# Antibody Fv design against a single-stranded DNA-binding protein

The target is single-stranded DNA-binding protein from the Bacteroidota/Chlorobiota group.

Target sequence: MSRSLNKVMLIGNIGKDPEVNFTPSGIPVATFSLATTEAWKDKDGHFQEKTEWHTIISWRGLAEIAQRHIHKGAKLYVEGRIQSRTFDDKDGHRRYFTEILADNIIMLDTKQRADGSPNDTHSQGNSPENQHNPIHPNNDIPF

Starting Fv, numbered sequentially along each chain: VH: EVQLQQSGPELVKPGASVKISCKASGYSLKNKAINWVKQSHGKNLEWIGLINLEKGKTRYNQKFKGKATLTVDKSSRTAYMELLSLTSEDSAVYYCARSLSPSPLMDVWGAGTTVTVSS VL: DIQMTQTTSSLSASLGDRVTISCRASQDISDSLHWYQQKPDGTVNLLIFYADYLESGVPSRFSGSGSGTDYSLTISNLEQEDIATYFCQQTYIIKPTFGGGTKLEIK

In silico complex, binder last:
Amino acid sequence: MSRSLNKVMLIGNIGKDPEVNFTPSGIPVATFSLATTEAWKDKDGHFQEKTEWHTIISWRGLAEIAQRHIHKGAKLYVEGRIQSRTFDDKDGHRRYFTEILADNIIMLDTKQRADGSPNDTHSQGNSPENQHNPIHPNNDIPF
Amino acid sequence: EVQLQQSGPELVKPGASVKISCKASGYSLKNKAINWVKQSHGKNLEWIGLINLEKGKTRYNQKFKGKATLTVDKSSRTAYMELLSLTSEDSAVYYCARSLSPSPLMDVWGAGTTVTVSS
Amino acid sequence: DIQMTQTTSSLSASLGDRVTISCRASQDISDSLHWYQQKPDGTVNLLIFYADYLESGVPSRFSGSGSGTDYSLTISNLEQEDIATYFCQQTYIIKPTFGGGTKLEIK
């Protein structure tokens, strides 16, 4: 038998709050766009920048987490798999559309202002996040 | 601080009606619902229905249509449940609980309102 | 309607023990299974949603597992505050239903 690999791993920021809908049976699905940005110098020494937008689809528990804890501008680690879809536009042309079906989402801290606090807000800390637990917002670890 | 404050205990006669309240505080009403749950004999939980706090749209357990009526006063952030034609079988503790509309996954619960129907 | 069954209605255990509470659905509910804790004073808390996601603020000694029709709540290292009745709930279909509850007592 043959095995394949379909895996995507992304770190980026979302542009808008997730949109959450429910199937007729009540299962939640969340959709959001994640931006990844690459920067480089070209041959002439000028800085260049390119942003790719990725459509992220999450179901069930991840959708609930997204609705409750993920907001515009959040920095996320997302892993999942690619799904491709097609549809016909208003002119009858076949269009291809790529989505990432999320398997895991980890909220990476962005800088948050607090009076008197240092400016280090990245998720470099050694806090061991539970592998299947929801992302805990901020730095509260209940034990 | 997210809170649901329920009205106090009710002692009512058979055949009467009762209206109990659930006041929401500490969160935006956007995309939120209040569910109502009956607990009989201190054990069995039954979902009665839900109401969207912002828009007032309801969904009911068919068993409770005609028995329970869910309403909301958006300005006071208060959901209400009216129980009609009370019998001893309606004696129970009634909880309100918040969910993200239209889901009945309940993340914040009120303290419960005891309704006692006595002859 | 989907019937949710918790066959154990009452359970006794010692502090520090590991306890597993079972819940069975009358059909496949695709992980749309949630666990609630009702304290003796009537306070109800969501513990686990969608089978194995831990609600914010809930101690990590609580965990959920299972799939299809069979689900479990596990409490490791029991503490006095864990005296409660535990209910499962499905939200797979429009009408949610609850299990009959499992009362946990500590010796």
């Amino acid at each position: 038998m043959s095995r394949s690999l379909n895996k995507v791993m992304l770190i980026g920021n979302i542009g808008k709050d997730p949109e959450v809908n429910f199937t007729p049976s009540g299962i939640p699905v969340a959709t959001f766009s994640l931006a990844t940005t690459e920067a480089w110098k070209d041959k002439d020494g000028h800085f260049q920048e390119k942003t790719e937008w990725h459509t992220i689809i999450s179901w069930r528990g991840l959708a609930e987490i997204a609705q409750r804890h993920i907001h515009k501008g959040a920095k996320l680690y997302v892993e999942g798999r690619i799904q491709s879809r097609t549809f016909d536009d208003k002119d009858g042309h076949r269009r291809y559309f790529t989505e990432i079906l999320a398997d895991n989402i980890i909220m990476l801290d962005t800088k948050q202002r607090a009076d008197g606090s240092p400016n280090d807000t990245h998720s470099q800390g050694n806090s061991p996040e539970n592998q299947h637990n929801p992302i805990h917002p901020n730095n509260d670890i209940p034990f | 601080e997210v809170q649901l404050q329920q009205s106090g205990p009710e002692l009512v006669k058979p055949g009467a009606s009762v209206k109990i309240s659930c006041k929401a505080s500490g969160y935006s009403l956007k995309n939120k619902a209040i569910n109502w749950v009956k607990q009989s004999h201190g054990k069995n939980l039954e979902w009665i229905g839900l109401i969207n706090l912002e828009k007032g749209k309801t969904r009911y357990n068919q068993k409770f249509k005609g028995k329970a009526t869910l309403t909301v006063d958006k300005s006071s952030r208060t959901a209400y449940m009216e129980l009609l034609s009370l019998t001893s079988e309606d004696s129970a503790v009634y909880y309100c609980a918040r969910s993200l509309s239209p889901s009945p996954l309940m993340d914040v619960w009120g303290a419960g309102t005891t309704v006692t129907v006595s002859s | 309607d989907i019937q949710m069954t918790q066959t154990t209605s009452s359970l006794s255990a010692s502090l520090g023990d590991r306890v597993t509470i079972s819940c069975r659905a009358s059909q496949d509910i695709s992980d749309s299974l949630h666990w609630y804790q009702q304290k003796p004073d009537g306070t109800v808390n969501l513990l686990i949603f969608y089978a194995d996601y831990l609600e914010s603020g809930v101690p990590s000694r609580f965990s959920g597992s299972g799939s299809g029709t069979d689900y479990s709540l596990t409490i490791s290292n029991l503490e006095q505050e864990d005296i409660a009745t535990y209910f499962c709930q499905q939200t797979y279909i429009i009408k949610p239903t609850f299990g009959g509850g499992t009362k946990l007592e500590i010796k």

All structures and binding outcomes here are computed, and none has been measured experimentally.

## Mutant 1

Would VH L105→F/VL Y50→H improve on the starting template?

Prediction: No, it is a setback. These replacements put aromatic rings in CDR-H3 and CDR-L2, but neither design docks reliably, so contacts cannot explain the loss.

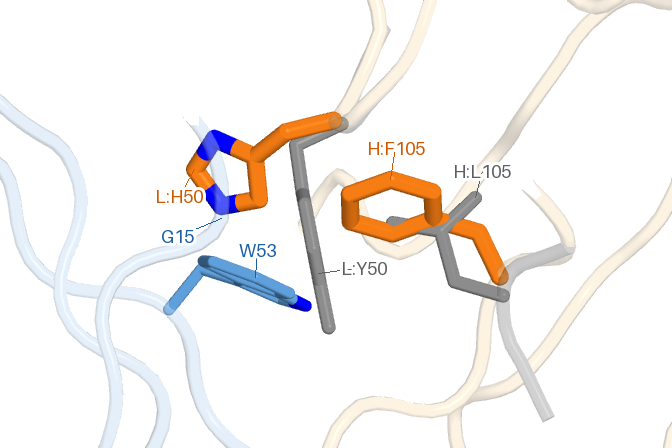
VH L105→F/VL Y50→H near target G15 and W53, overlaid on the new pose, with old side chains gray, new ones orange and target residues blue. Dashes in these pictures mark polar contacts in a single prediction; some don't hold up in repeat predictions, and the text doesn't count them.

## Mutant 2

What happens to affinity when VL Y50→E is introduced?

Prediction: It falls. An acid takes the place of the CDR-L2 ring, and the binding position remains uncertain.

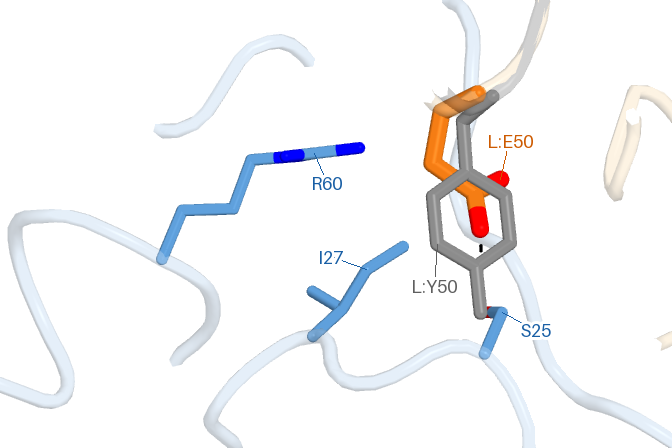
VL Y50→E, overlaid on the new pose, with target S25, I27 and R60.

## Mutant 3

Is VH L105→R/VL Y50→E tolerated without loss of affinity?

Prediction: No, affinity is lost. Pairing that acid with a positive charge in CDR-H3 still yields no dependable pose.

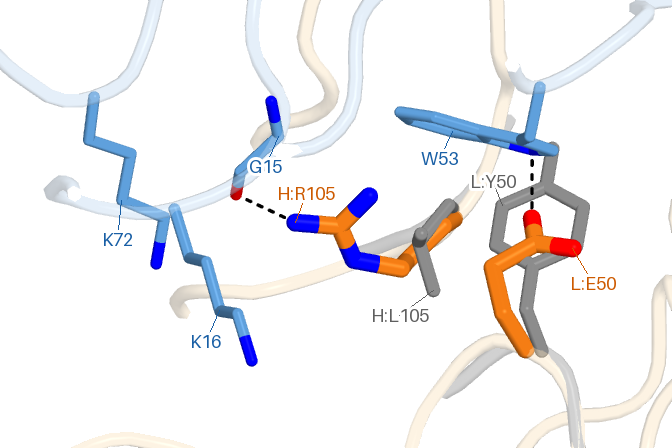
VH L105→R/VL Y50→E, overlaid on the new pose, with target G15, K16, W53 and K72.

## Mutant 4

How does VL Y53→E stack up against the template?

Prediction: It falls behind. Another CDR-L2 ring becomes an acid, again without trustworthy contacts to interpret.

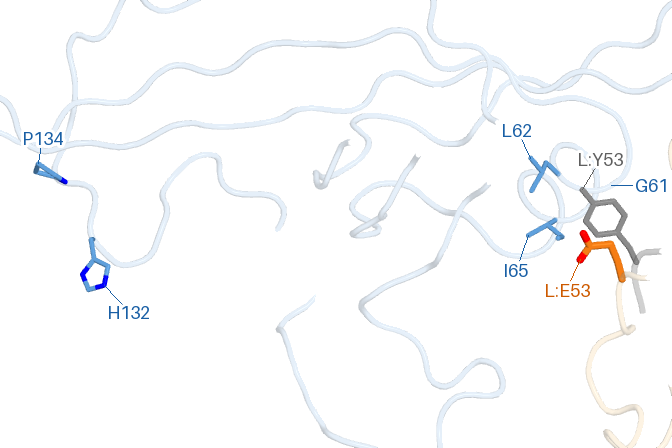
VL Y53→E with target G61, L62, I65, H132 and P134.

## Mutant 5

Would ordering VH S103→D give a better binder?

Prediction: No, a worse one. CDR-H3 gains a negative charge, but the docking is too uncertain to suggest why that hurts.

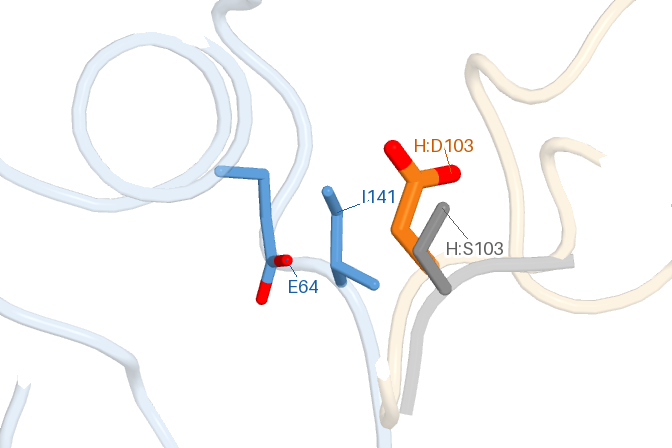
VH S103→D, overlaid on the new pose, with target E64 and I141.

## Mutant 6

Would swapping the template for VH L105→K be an improvement?

Prediction: No, a setback. Trading the hydrophobic leucine for a charged lysine leaves the pose unresolved.

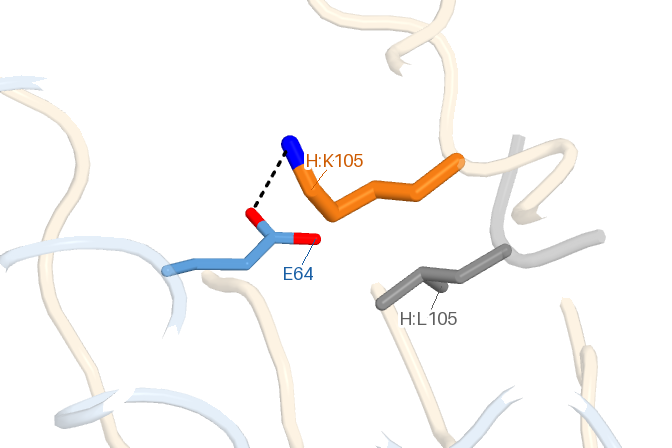
VH L105→K with target E64.

## Mutant 7

What does VL Y92→E do to affinity?

Prediction: Affinity rises. A credible pose emerges, in which this CDR-L3 glutamate forms a salt bridge with target R60 and a backbone hydrogen bond with target S25, both loop residues. Pairing with the arginine, which tyrosine cannot do by charge, may anchor the Fv. This mutant becomes the template.

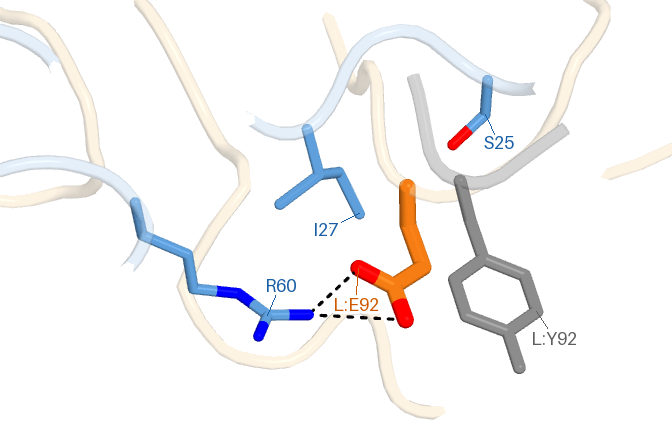
VL Y92→E with target S25, I27 and R60.

## Mutant 8

Is VH D107→Y tolerated?

Prediction: Yes, and affinity even improves. The CDR-H3 aspartate forms a salt bridge with R68 on the target helix, whereas tyrosine packs against that residue and the pose shifts. A ring can cover an arginine's flat guanidinium and aliphatic stem, which may be worth more than an exposed charge pair. The replacement is carried forward.

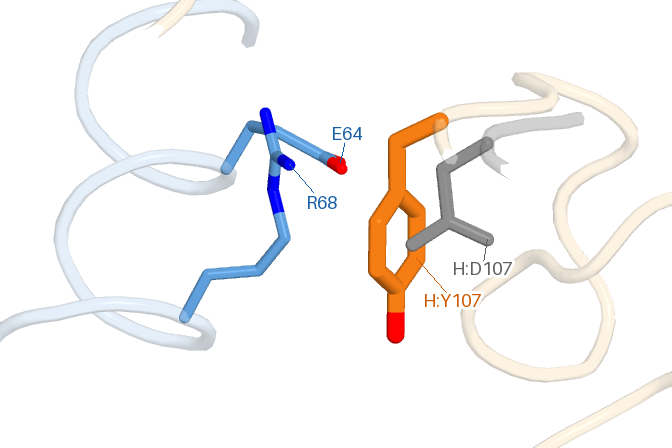
VH D107→Y with target E64 and R68.

## Mutant 9

How does VH P102→S/VL Y53→F compare with the template?

Prediction: It comes out ahead. Both positions keep their partners: VH 102 in CDR-H3 rests on target F22, and VL 53 on target G61, L62 and I65. VH N31 gains target V20, VH L100 trades target R68 for F22 and E64, and VL Y50 loses target P28.

Serine may relax the loop, and phenylalanine may suit the nonpolar helix patch, but their contributions cannot be separated. Both enter the template.

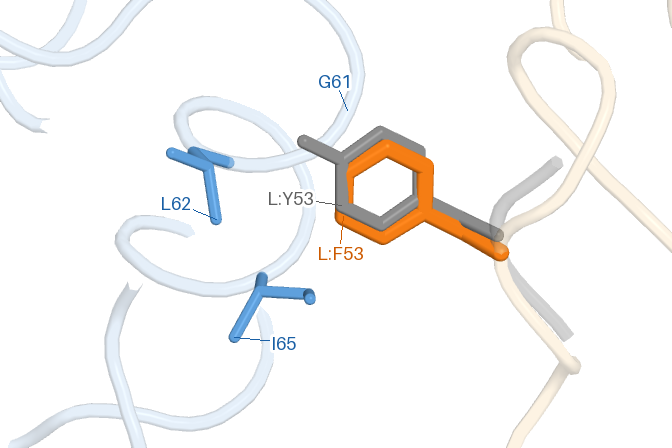
VL Y53→F with target G61, L62 and I65.

## Mutant 10

Would ordering the reversion VH Y107→D give a better binder?

Prediction: No, a much worse one. The salt bridge to target R68 returns in place of the ring packing, and VH N31 loses target V20. This supports the inference from mutant 8 that a ring serves this position better than an acid.

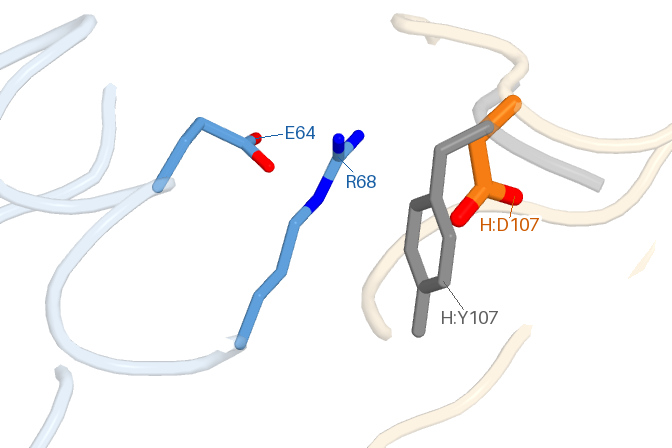
VH Y107→D with target E64 and R68.

## Mutant 11

Would switching to VH L100→F improve the design?

Prediction: No, it is a setback. This CDR-H3 leucine touches target F22, E64 and Q67, while phenylalanine exchanges E64 for R68 and the Fv shifts. VL Y50 moves from target E64 to P28, VL I94 gains target P24, and VH N31 loses target V20. The ring may be too bulky for the space between the target's strand and helix.

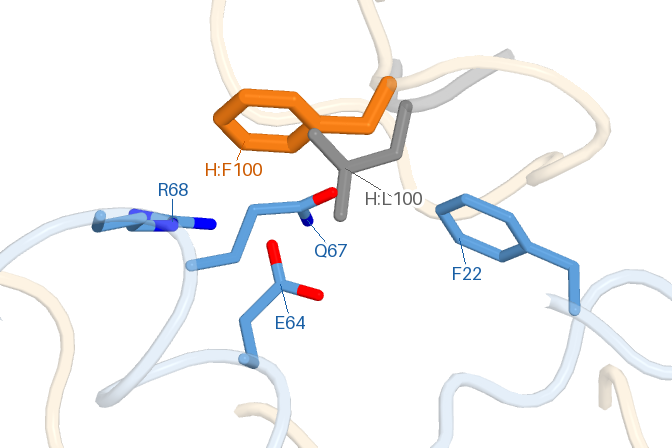
VH L100→F, overlaid on the new pose, with target F22, E64, Q67 and R68.

## Mutant 12

What happens to affinity with VL Y50→L?

Prediction: It falls sharply. Tyrosine spans target R60, G61 and E64, but leucine keeps only R60, adding a backbone hydrogen bond there. In the shifted pose, VL D31 forms a salt bridge with target R60 and VL F53 also reaches it. VH L100 slips from target F22 and E64 to R68, and VH N31 loses target V20. The new contacts apparently cannot make up for tyrosine's broad coverage.

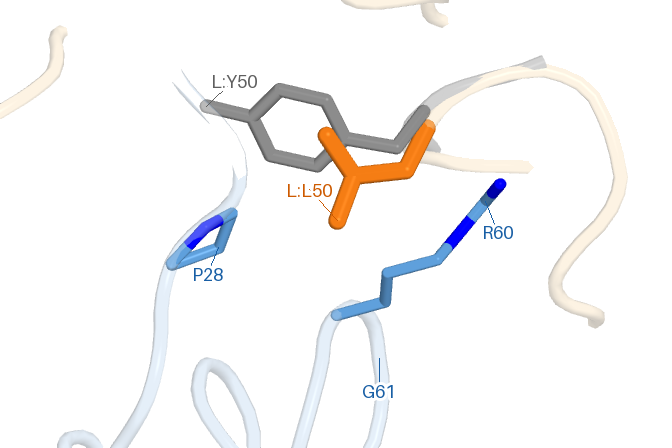
VL Y50→L, overlaid on the new pose, with target P28, R60 and G61.

## Mutant 13

Is VH S101→N tolerated without loss of affinity?

Prediction: No, affinity drops. Either side chain only grazes target F22, yet VH N31 loses target V20 and VL Y50 loses target E64. The larger asparagine may disturb CDR-H3 indirectly, as its own contact explains little.

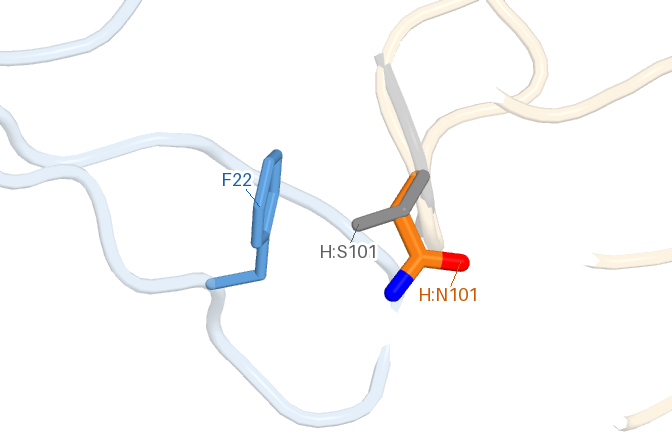
VH S101→N with target F22.

## Mutant 14

Where does VH K30→R/VL E55→D stand against the template?

Prediction: Behind it. VH 30 in CDR-H1 has no lasting target contact either way, and VL 55 in CDR-L2 keeps its salt bridge with target R68. The contacts do not explain the loss or show which replacement causes it.

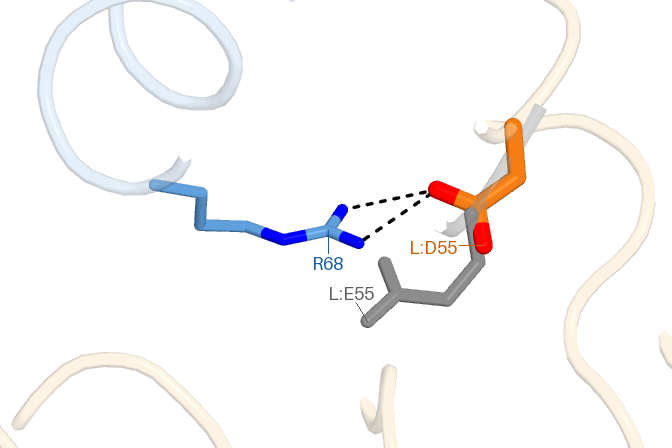
VL E55→D with target R68.

## Mutant 15

Would ordering VL Y50→T give a better binder?

Prediction: No, a far worse one. The template's tyrosine covers target R60, G61 and E64, but with threonine the Fv no longer docks reliably. Every replacement tried here fares worse, suggesting that tyrosine's size and shape matter.

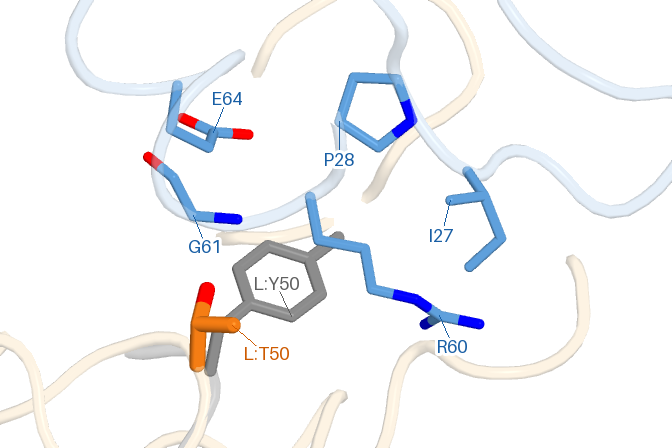
VL Y50→T, overlaid on the template's pose, with target I27, P28, R60, G61 and E64.

## Mutant 16

Would VH L105→K improve the current template?

Prediction: No, it is a large setback. Leucine packs against target E64, while lysine forms a salt bridge with it but also approaches the positive target R68. The Fv shifts, VH L100 loses target E64 and Q67, and VH N31 loses target V20. VL Y50 gains target P28, and VL D52 and F53 reach target H132. Repulsion and lost packing probably outweigh the new charge pair.

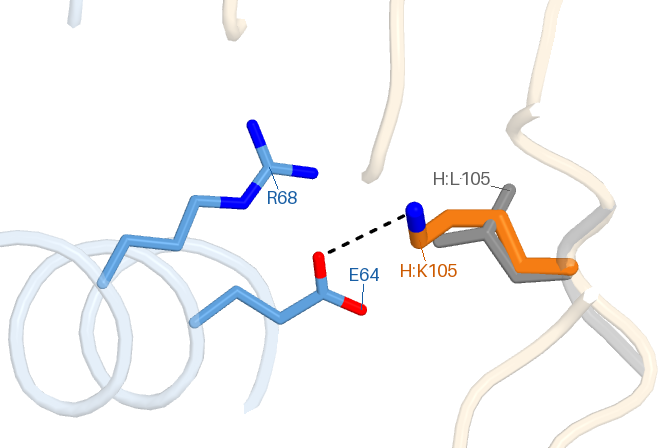
VH L105→K, overlaid on the new pose, with target E64 and R68.

## Mutant 17

What happens to affinity when VL S56→A is introduced?

Prediction: It holds about steady. Both side chains just brush target H69 from CDR-L2, so the hydroxyl seems dispensable. The template stays unchanged.

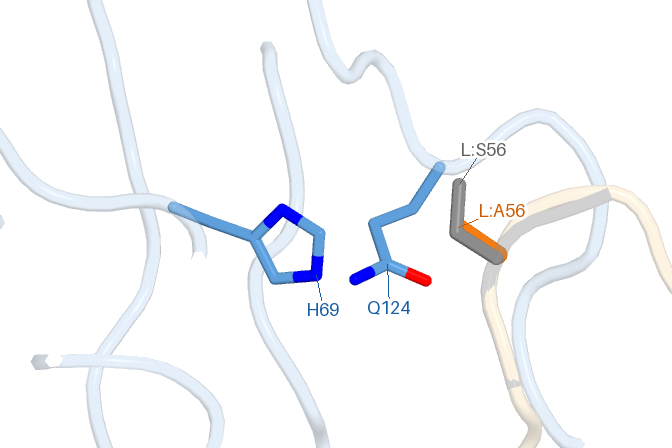
VL S56→A with target H69 and Q124.

## What this target wants

The best design overall is mutant 9, carrying VH P102→S/D107→Y and VL Y53→F/Y92→E. It is predicted to bind far better than the start, with moderate confidence in its interface.

Final sequence: VH: EVQLQQSGPELVKPGASVKISCKASGYSLKNKAINWVKQSHGKNLEWIGLINLEKGKTRYNQKFKGKATLTVDKSSRTAYMELLSLTSEDSAVYYCARSLSSSPLMYVWGAGTTVTVSS VL: DIQMTQTTSSLSASLGDRVTISCRASQDISDSLHWYQQKPDGTVNLLIFYADFLESGVPSRFSGSGSGTDYSLTISNLEQEDIATYFCQQTEIIKPTFGGGTKLEIK

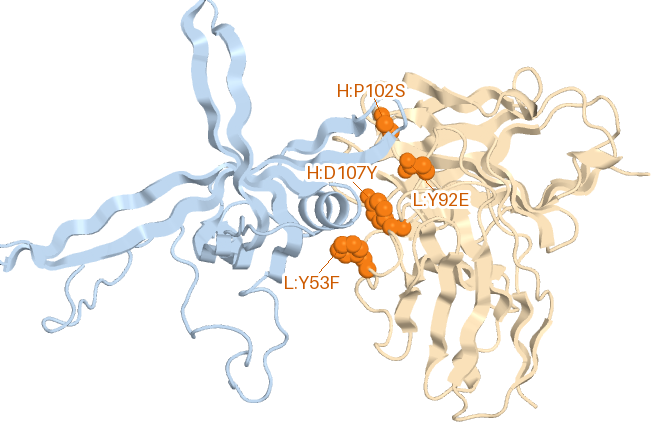
The final complex, with the target pale blue, the binder pale orange and side chains that differ from the start as orange spheres.

The predictions favor an acid at VL 92 for target R60, which also hydrogen-bonds with VL S30 and S32. At target R68, they favor a ring at VH 107 alongside the salt bridge from VL E55.

The target helix from G61 to I65 is covered by aromatic VL F49, Y50 and F53, with tyrosine preferred over everything tried at 50. Leucines suit VH 100, between target F22, E64 and Q67, and VH 105, against target E64. On the target's strands, small VH S102 and S103 meet F22, and VH N31 meets V20.

The predictions argue against shrinking VL Y50, enlarging VH L100 or S101, and placing a positive charge at VH 105 or aspartate at VH 107. A new salt bridge is no guarantee of better predicted binding, especially where it displaces packing.